Redesigning a minibinder for a 5'(3')-deoxyribonucleotidase

The target was a 5'(3')-deoxyribonucleotidase from Bacteroidota: MATTKKSIAIDMDGVIADVETHLLEKYELRSGISLTKQQIIGRNDDTLFPENLLVEFLNEPHFFRTVPVMDGAVEALRKLSQNFEIYIVSAATEFPLSFGEKLAWLNEHFSFVTWHNIVFCGKKSIIKTDYMVDDMCKNLDHCLGKRLLFTAFHNHDVKHHQRFDDWDSILEFFESEVIA

The starting binder was: SLRAELEELFARLEAADDEEYVPVGRELDVKAGAALYGYPEMRAEIRERLAAILERRPENRPARILYRQLR

A model of the two together, with the target as the first chain:
Amino acid sequence: MATTKKSIAIDMDGVIADVETHLLEKYELRSGISLTKQQIIGRNDDTLFPENLLVEFLNEPHFFRTVPVMDGAVEALRKLSQNFEIYIVSAATEFPLSFGEKLAWLNEHFSFVTWHNIVFCGKKSIIKTDYMVDDMCKNLDHCLGKRLLFTAFHNHDVKHHQRFDDWDSILEFFESEVIA
Amino acid sequence: SLRAELEELFARLEAADDEEYVPVGRELDVKAGAALYGYPEMRAEIRERLAAILERRPENRPARILYRQLR
Repeated sequence: MATTKKSIAIDMDGVIADVETHLLEKYELRSGISLTKQQIIGRNDDTLFPENLLVEFLNEPHFFRTVPVMDGAVEALRKLSQNFEIYIVSAATEFPLSFGEKLAWLNEHFSFVTWHNIVFCGKKSIIKTDYMVDDMCKNLDHCLGKRLLFTAFHNHDVKHHQRFDDWDSILEFFESEVIA
Repeated sequence: SLRAELEELFARLEAADDEEYVPVGRELDVKAGAALYGYPEMRAEIRERLAAILERRPENRPARILYRQLR
């Protein structure tokens, strides 16, 4: 065997699980109001929906079990796993009832990622991987490896991390890293 | 049975008027989520049934949302 594969920590929510779309659809089911992703750019947890509806949705039974897969994520992680060690890292302990749902979701959509490589935690600053893909600055700011910001409605104004809008652009980045 | 409960909700959603189909869609959303938690292989079956609703009533917003959600 050649050298040990470099490791990538990949966030779940907002990176491989399309929580933005899911929340907008839950809001439409609840309110009858159709919001687009364009209309929520710049909002945050406090301003996304009225009346604590965000917190309500995140605690709703089966919310995490039914999240759509982020476009291109399955094929991207499959390709990356050929040359990198992939870890799915979710800051899930704030919502402990989500653990079983998130595991079932990963087993259905990302069956090639074994339990050895799934991490549920509270604070990601203890994650020591060569790369991190995440939509939250608080997670990326503590990473000692290379940090990839996945675009989300709440991070539109972030300027201090390399930004990626989709999995195709992330794959392009990692293709150049295989050589390096 | 789980399938019988789901079919009852599908039939209600397809038949629902403008006042009814959002509440029915929410109930179906919860029941479908419960089904997938225990039986992920039912995803295709549930999507096919929603597609059948949409073939006859393409304007059924809850069915469209749930169909996209379970892709």

Every structure and binding outcome here came from a computed prediction, not a measurement.

1. The first step combined Leu36Phe and Arg61Glu, and predicted binding was reduced relative to the starting design, which remained the reference. The binder's Leu36 had made a backbone hydrogen bond to target Arg65, and its Arg61 a salt bridge with target Glu28. The variant could not be placed reliably, but reversing that charge plausibly turned attraction into repulsion.

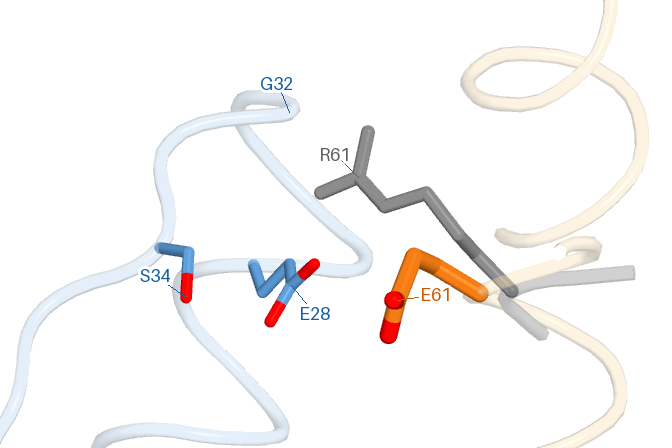
Arg61Glu near target Glu28, with the old side chain gray, the new one orange and target residues blue. Only one of the repeated predictions is pictured each time, with dashes for its possible hydrogen bonds; only those that persist from model to model count as bonds in the text.

2. Arg68Phe with Leu70Gly, both in helix 4, came out behind in the prediction. Binder Arg68 had paired with target Glu25, while Leu70 only grazed target Thr66. No dependable pose emerged. Phenylalanine cannot form that salt bridge, and glycine tends to loosen helices, so either could have contributed.

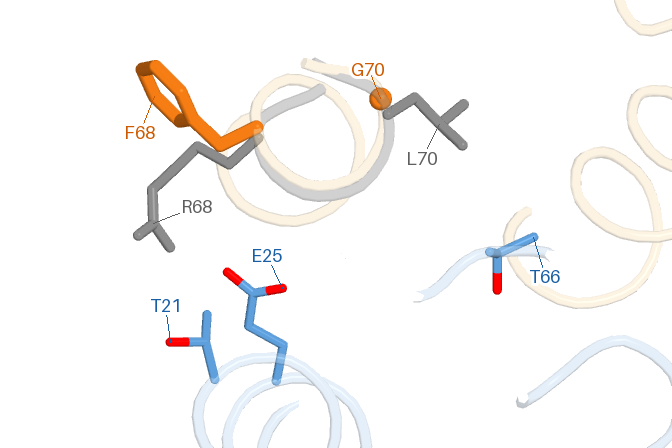
Arg68Phe and Leu70Gly with target Thr21, Glu25 and Thr66.

3. Pro62Ile and Ile65Tyr were together expected to hurt. Binder Pro62 had brushed target Leu29, and Ile65 had nestled against target Glu25, Glu28 and Leu29. Tyrosine may have been too bulky there, though the variant's placement was uncertain.

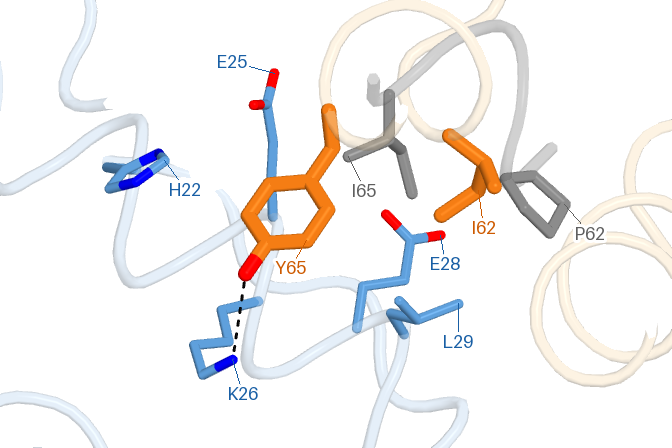
Ile65Tyr and Pro62Ile beside target Glu25, Glu28 and Leu29.

4. With Arg26Ala and Arg71Leu, predicted binding improved, and both substitutions entered the reference. In helix 2, binder Arg26 had pressed against the equally positive target Arg30. Alanine, which lightly touched target Leu29, probably relieved that repulsion, and binder Val22 gained contact with target Gly32. At the binder's tail, Leu71 kept none of arginine's faint contacts. Neither substitution was tested alone.

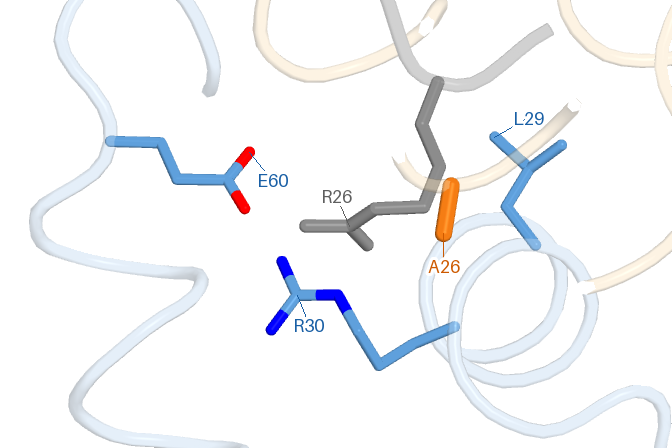
Arg26Ala with target Leu29, Arg30 and Glu60.

5. Gly38Glu plus Gln69Met came out far ahead in the prediction and became the reference. In helix 4, binder Gln69 had rested against target His22, whereas methionine also reached target Glu25, Lys26 and Leu29. Its flexible, nonpolar chain seemed to suit the leucine and the carbon stems of the charged residues. Binder position 38 had no lasting contact either way, though a contribution could not be excluded.

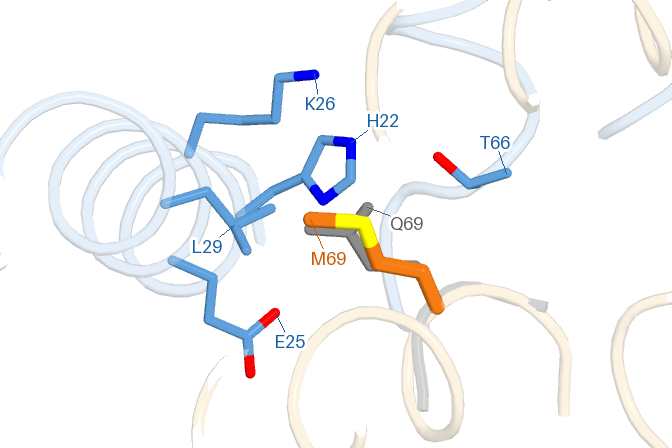
Gln69Met among target His22, Glu25, Lys26 and Leu29.

6. Asp29Leu and Leu66Val sharply reduced predicted binding. Binder Asp29 had formed a salt bridge with target Lys26, and both original residues had leaned on target Leu29. The variant had no trustworthy pose. Losing the bridge and shortening position 66 may have outweighed any relief from removing a negative charge near target Glu60.

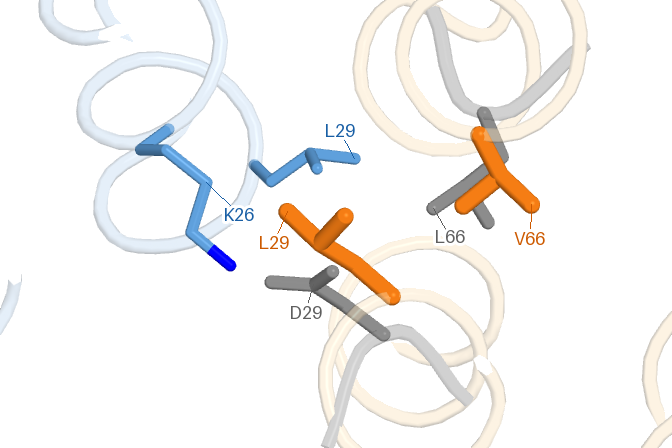
Asp29Leu and Leu66Val, overlaid on the reference pose, with target Lys26 and Leu29.

7. The pairing of Tyr37His and Ile65Glu was expected to hurt badly. Binder Tyr37, in helix 2, had lain against target Pro61 and Glu101, and Ile65 against target Glu25, Glu28 and Leu29. The new arrangement was unresolved, but histidine offered a smaller ring, and glutamate was probably unwelcome beside acidic neighbours.

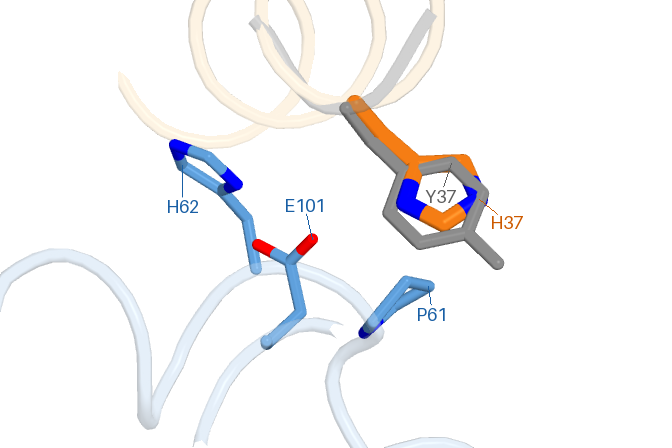
Tyr37His, overlaid on the reference pose, with target Pro61, His62 and Glu101.

8. Ala26Asp with Asp29Tyr fell far behind in the prediction. Binder Asp26 formed salt bridges with target Lys26 and Arg30, while Tyr29 traded its predecessor's bridge for packing against Lys26 and a hydrogen bond to target Thr66. The binder also shifted, gaining contacts elsewhere but separating its Val22, Leu36 and Tyr37 from target Gly32, His62 and Pro61, respectively. The attractive new pairings apparently did not compensate.

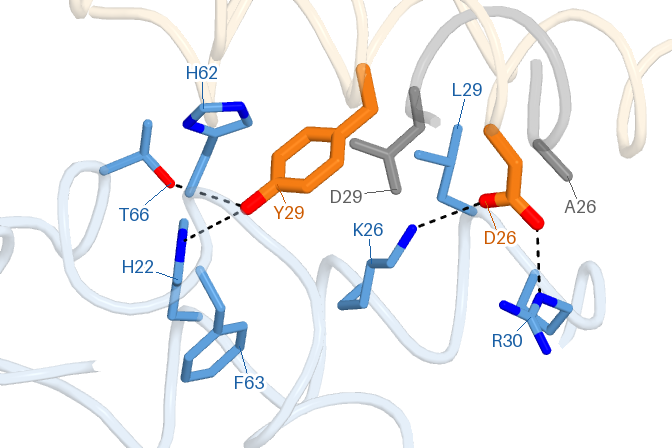
Asp29Tyr and Ala26Asp with target Lys26, Leu29, Arg30 and Thr66.

9. After Asp29Ser and Tyr37Gly, predicted binding was greatly reduced. Serine lacked the charge that had engaged target Lys26, and glycine had no side chain to lay against target Pro61 and Glu101. With no reliable pose, these losses from helix 2 were only a likely explanation.

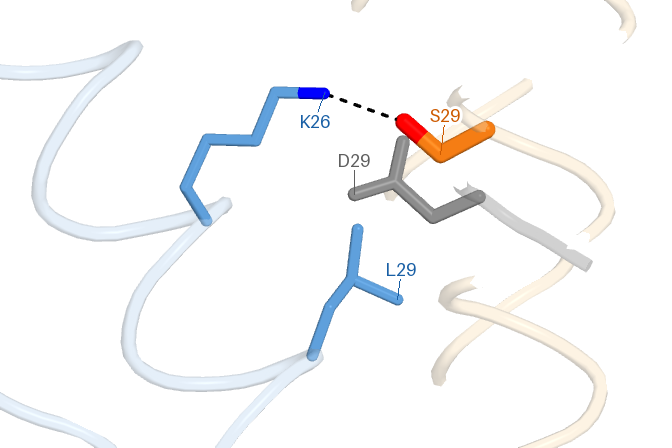
Asp29Ser beside target Lys26 and Leu29.

10. Tyr37Ile and Arg43Glu came out far behind in the prediction. Binder Ile37 kept contact with target Pro61 but exchanged target Glu101 for His62. In helix 3, binder Arg43 had bridged to target Glu108 despite the nearby positive target Arg65, whereas glutamate found no stable partner. Either the lost ring or the lost bridge could have mattered.

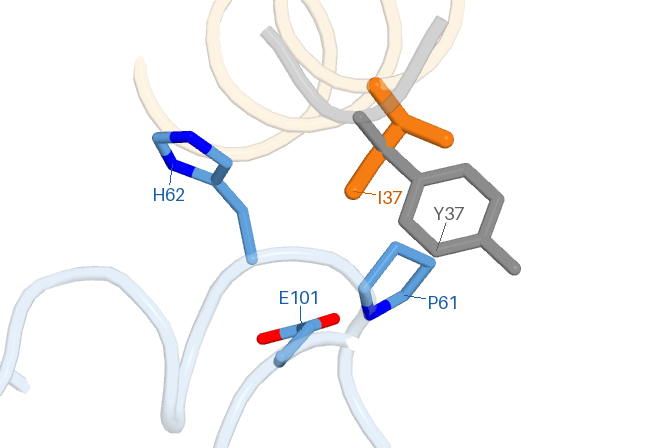
Tyr37Ile with target Pro61, His62 and Glu101.

11. Tyr21Arg in helix 2 and Glu48Asp in helix 3 were together expected to help, and both were carried into the reference. Neither position touched the target consistently before or after, so the contacts did not explain the gain.

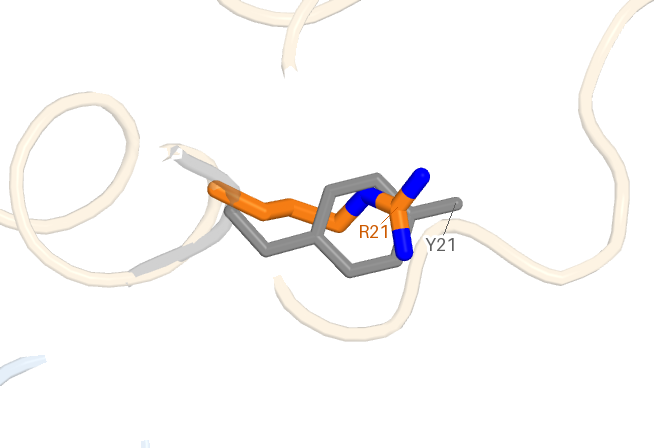
Tyr21Arg, with no target residue near enough to draw.

12. Tyr37Glu with Met69His cut predicted binding steeply. Binder Glu37 retained target Pro61 and made a backbone hydrogen bond to target His62, but lost target Glu101, now a like charge. Binder Met69 had rested against target His22, Lys26 and Leu29. Histidine hydrogen-bonded to target His22 and Glu25 but left Lys26 and Leu29, suggesting that polar bonds were a poor trade for packing.

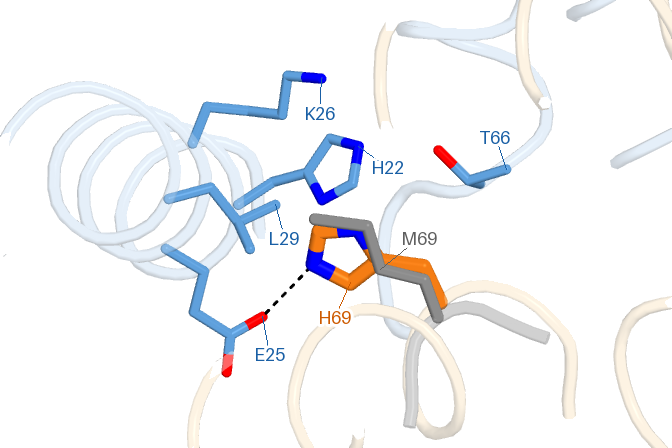
Met69His among target His22, Glu25, Lys26, Leu29 and Thr66.

13. Arg43Leu and Arg61His were expected to hurt considerably. Binder Leu43 lost the link to target Glu108. Binder His61 still touched target Glu28, but with a hydrogen bond replacing the salt bridge. These acidic sites appeared to prefer fully charged partners.

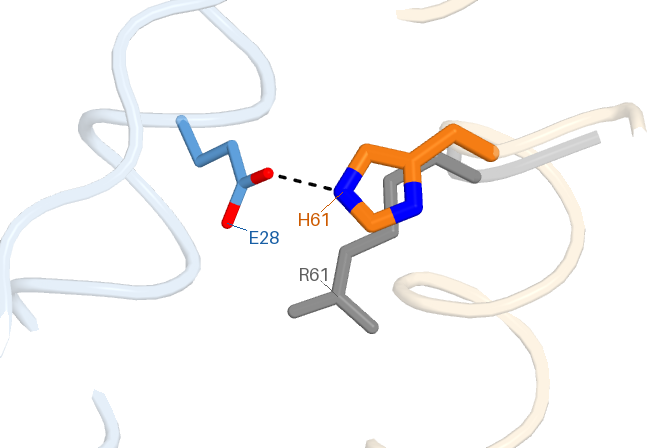
Arg61His beside target Glu28.

14. Combining Pro62Ile and Met69Thr put the design behind in the prediction. Binder Thr69 contacted target His22, Glu25 and Lys26 and made a backbone hydrogen bond to target Thr66, but missed target Leu29. Binder Ile62 did settle against that leucine, perhaps softening the loss. Elsewhere, binder Leu70 gained a backbone hydrogen bond to target His62, while the bridge from binder Arg43 to target Glu108 disappeared.

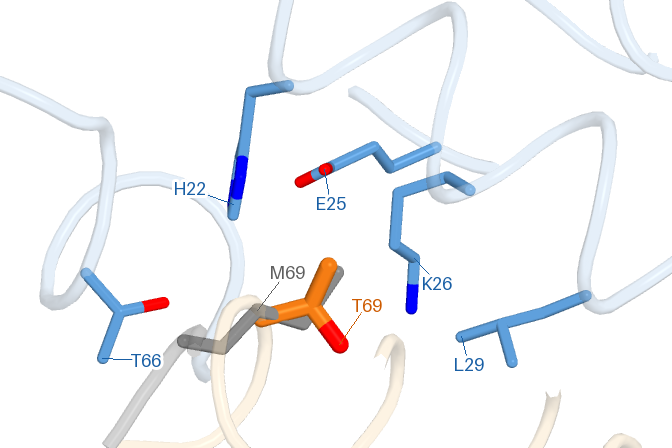
Met69Thr with target His22, Glu25, Lys26, Leu29 and Thr66.

15. Leu2Ile plus Met69Arg left predicted binding much reduced. Binder position 2, in helix 1, made no persistent contact in either form. Binder Arg69 lost target Leu29 and brought a probably repulsive positive charge beside target Lys26. Binder Tyr37 also parted from target Glu101.

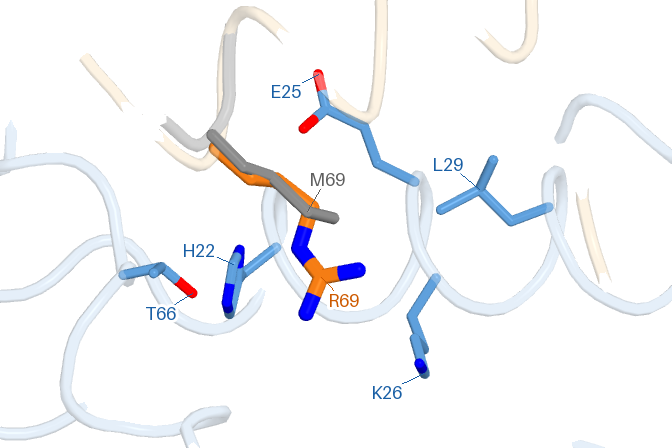
Met69Arg near target His22, Lys26 and Leu29.

16. Ala32Tyr and Met69Val came out far behind in the prediction. Binder position 32 had no regular target partner before or after. Binder Val69 touched target His22 and Thr66 but seemed too short to reach target Lys26 and Leu29, and binder Tyr37 again lost target Glu101.

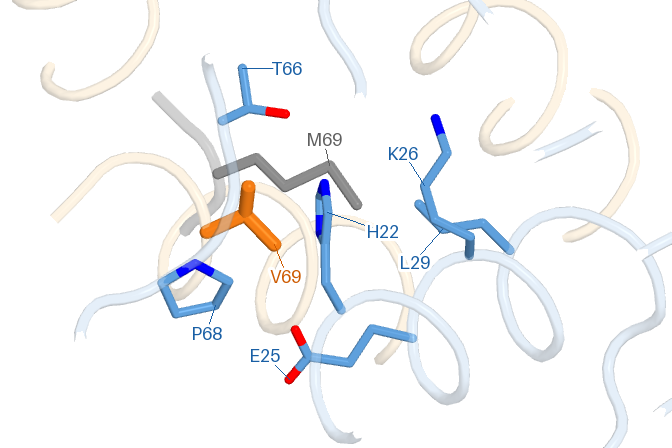
Met69Val with target His22, Lys26, Leu29 and Thr66.

The best design was the reference from step 11, far ahead of the start in predicted binding and with a confidently modelled interface. It carried Tyr21Arg, Arg26Ala, Gly38Glu, Glu48Asp, Gln69Met and Arg71Leu: SLRAELEELFARLEAADDEERVPVGAELDVKAGAALYEYPEMRAEIRDRLAAILERRPENRPARILYRMLL

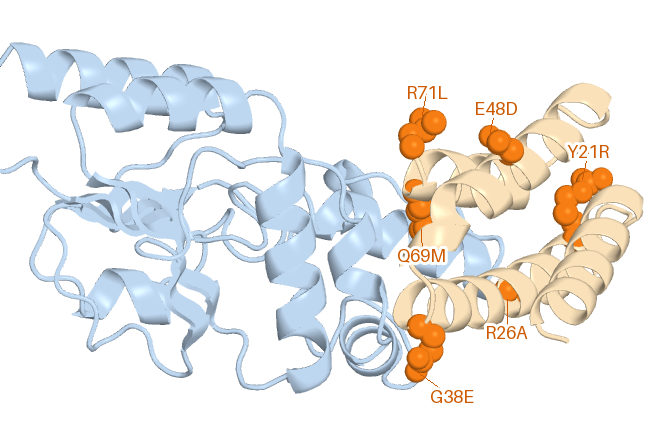
The final complex, with the target pale blue, the binder pale orange and substituted side chains as orange spheres.

Because substitutions came in pairs, lessons about single positions remained inferences. The predictions favored nonpolar packing around target Leu29, supplied by binder Ile65, Leu66 and Met69. Position 69 seemed to need a long, flexible, uncharged side chain: of those tried, only methionine reached that leucine. In helix 2, they favored keeping the aromatic Tyr37 against target Pro61 and Glu101, with binder Leu36 against target His62 and binder Val22 against target Gly32.

Around this packing, the predictions favored complementary charges: binder Asp29 for target Lys26, and binder Arg43, Arg61 and Arg68 for target Glu108, Glu28 and Glu25, respectively. Small, neutral alanine appeared to suit binder position 26, near target Arg30. Designs fared worse when they removed those salt bridges, put a bulky or acidic residue at binder position 65, or exchanged the packing of binder Tyr37 and Met69 for extra hydrogen bonds.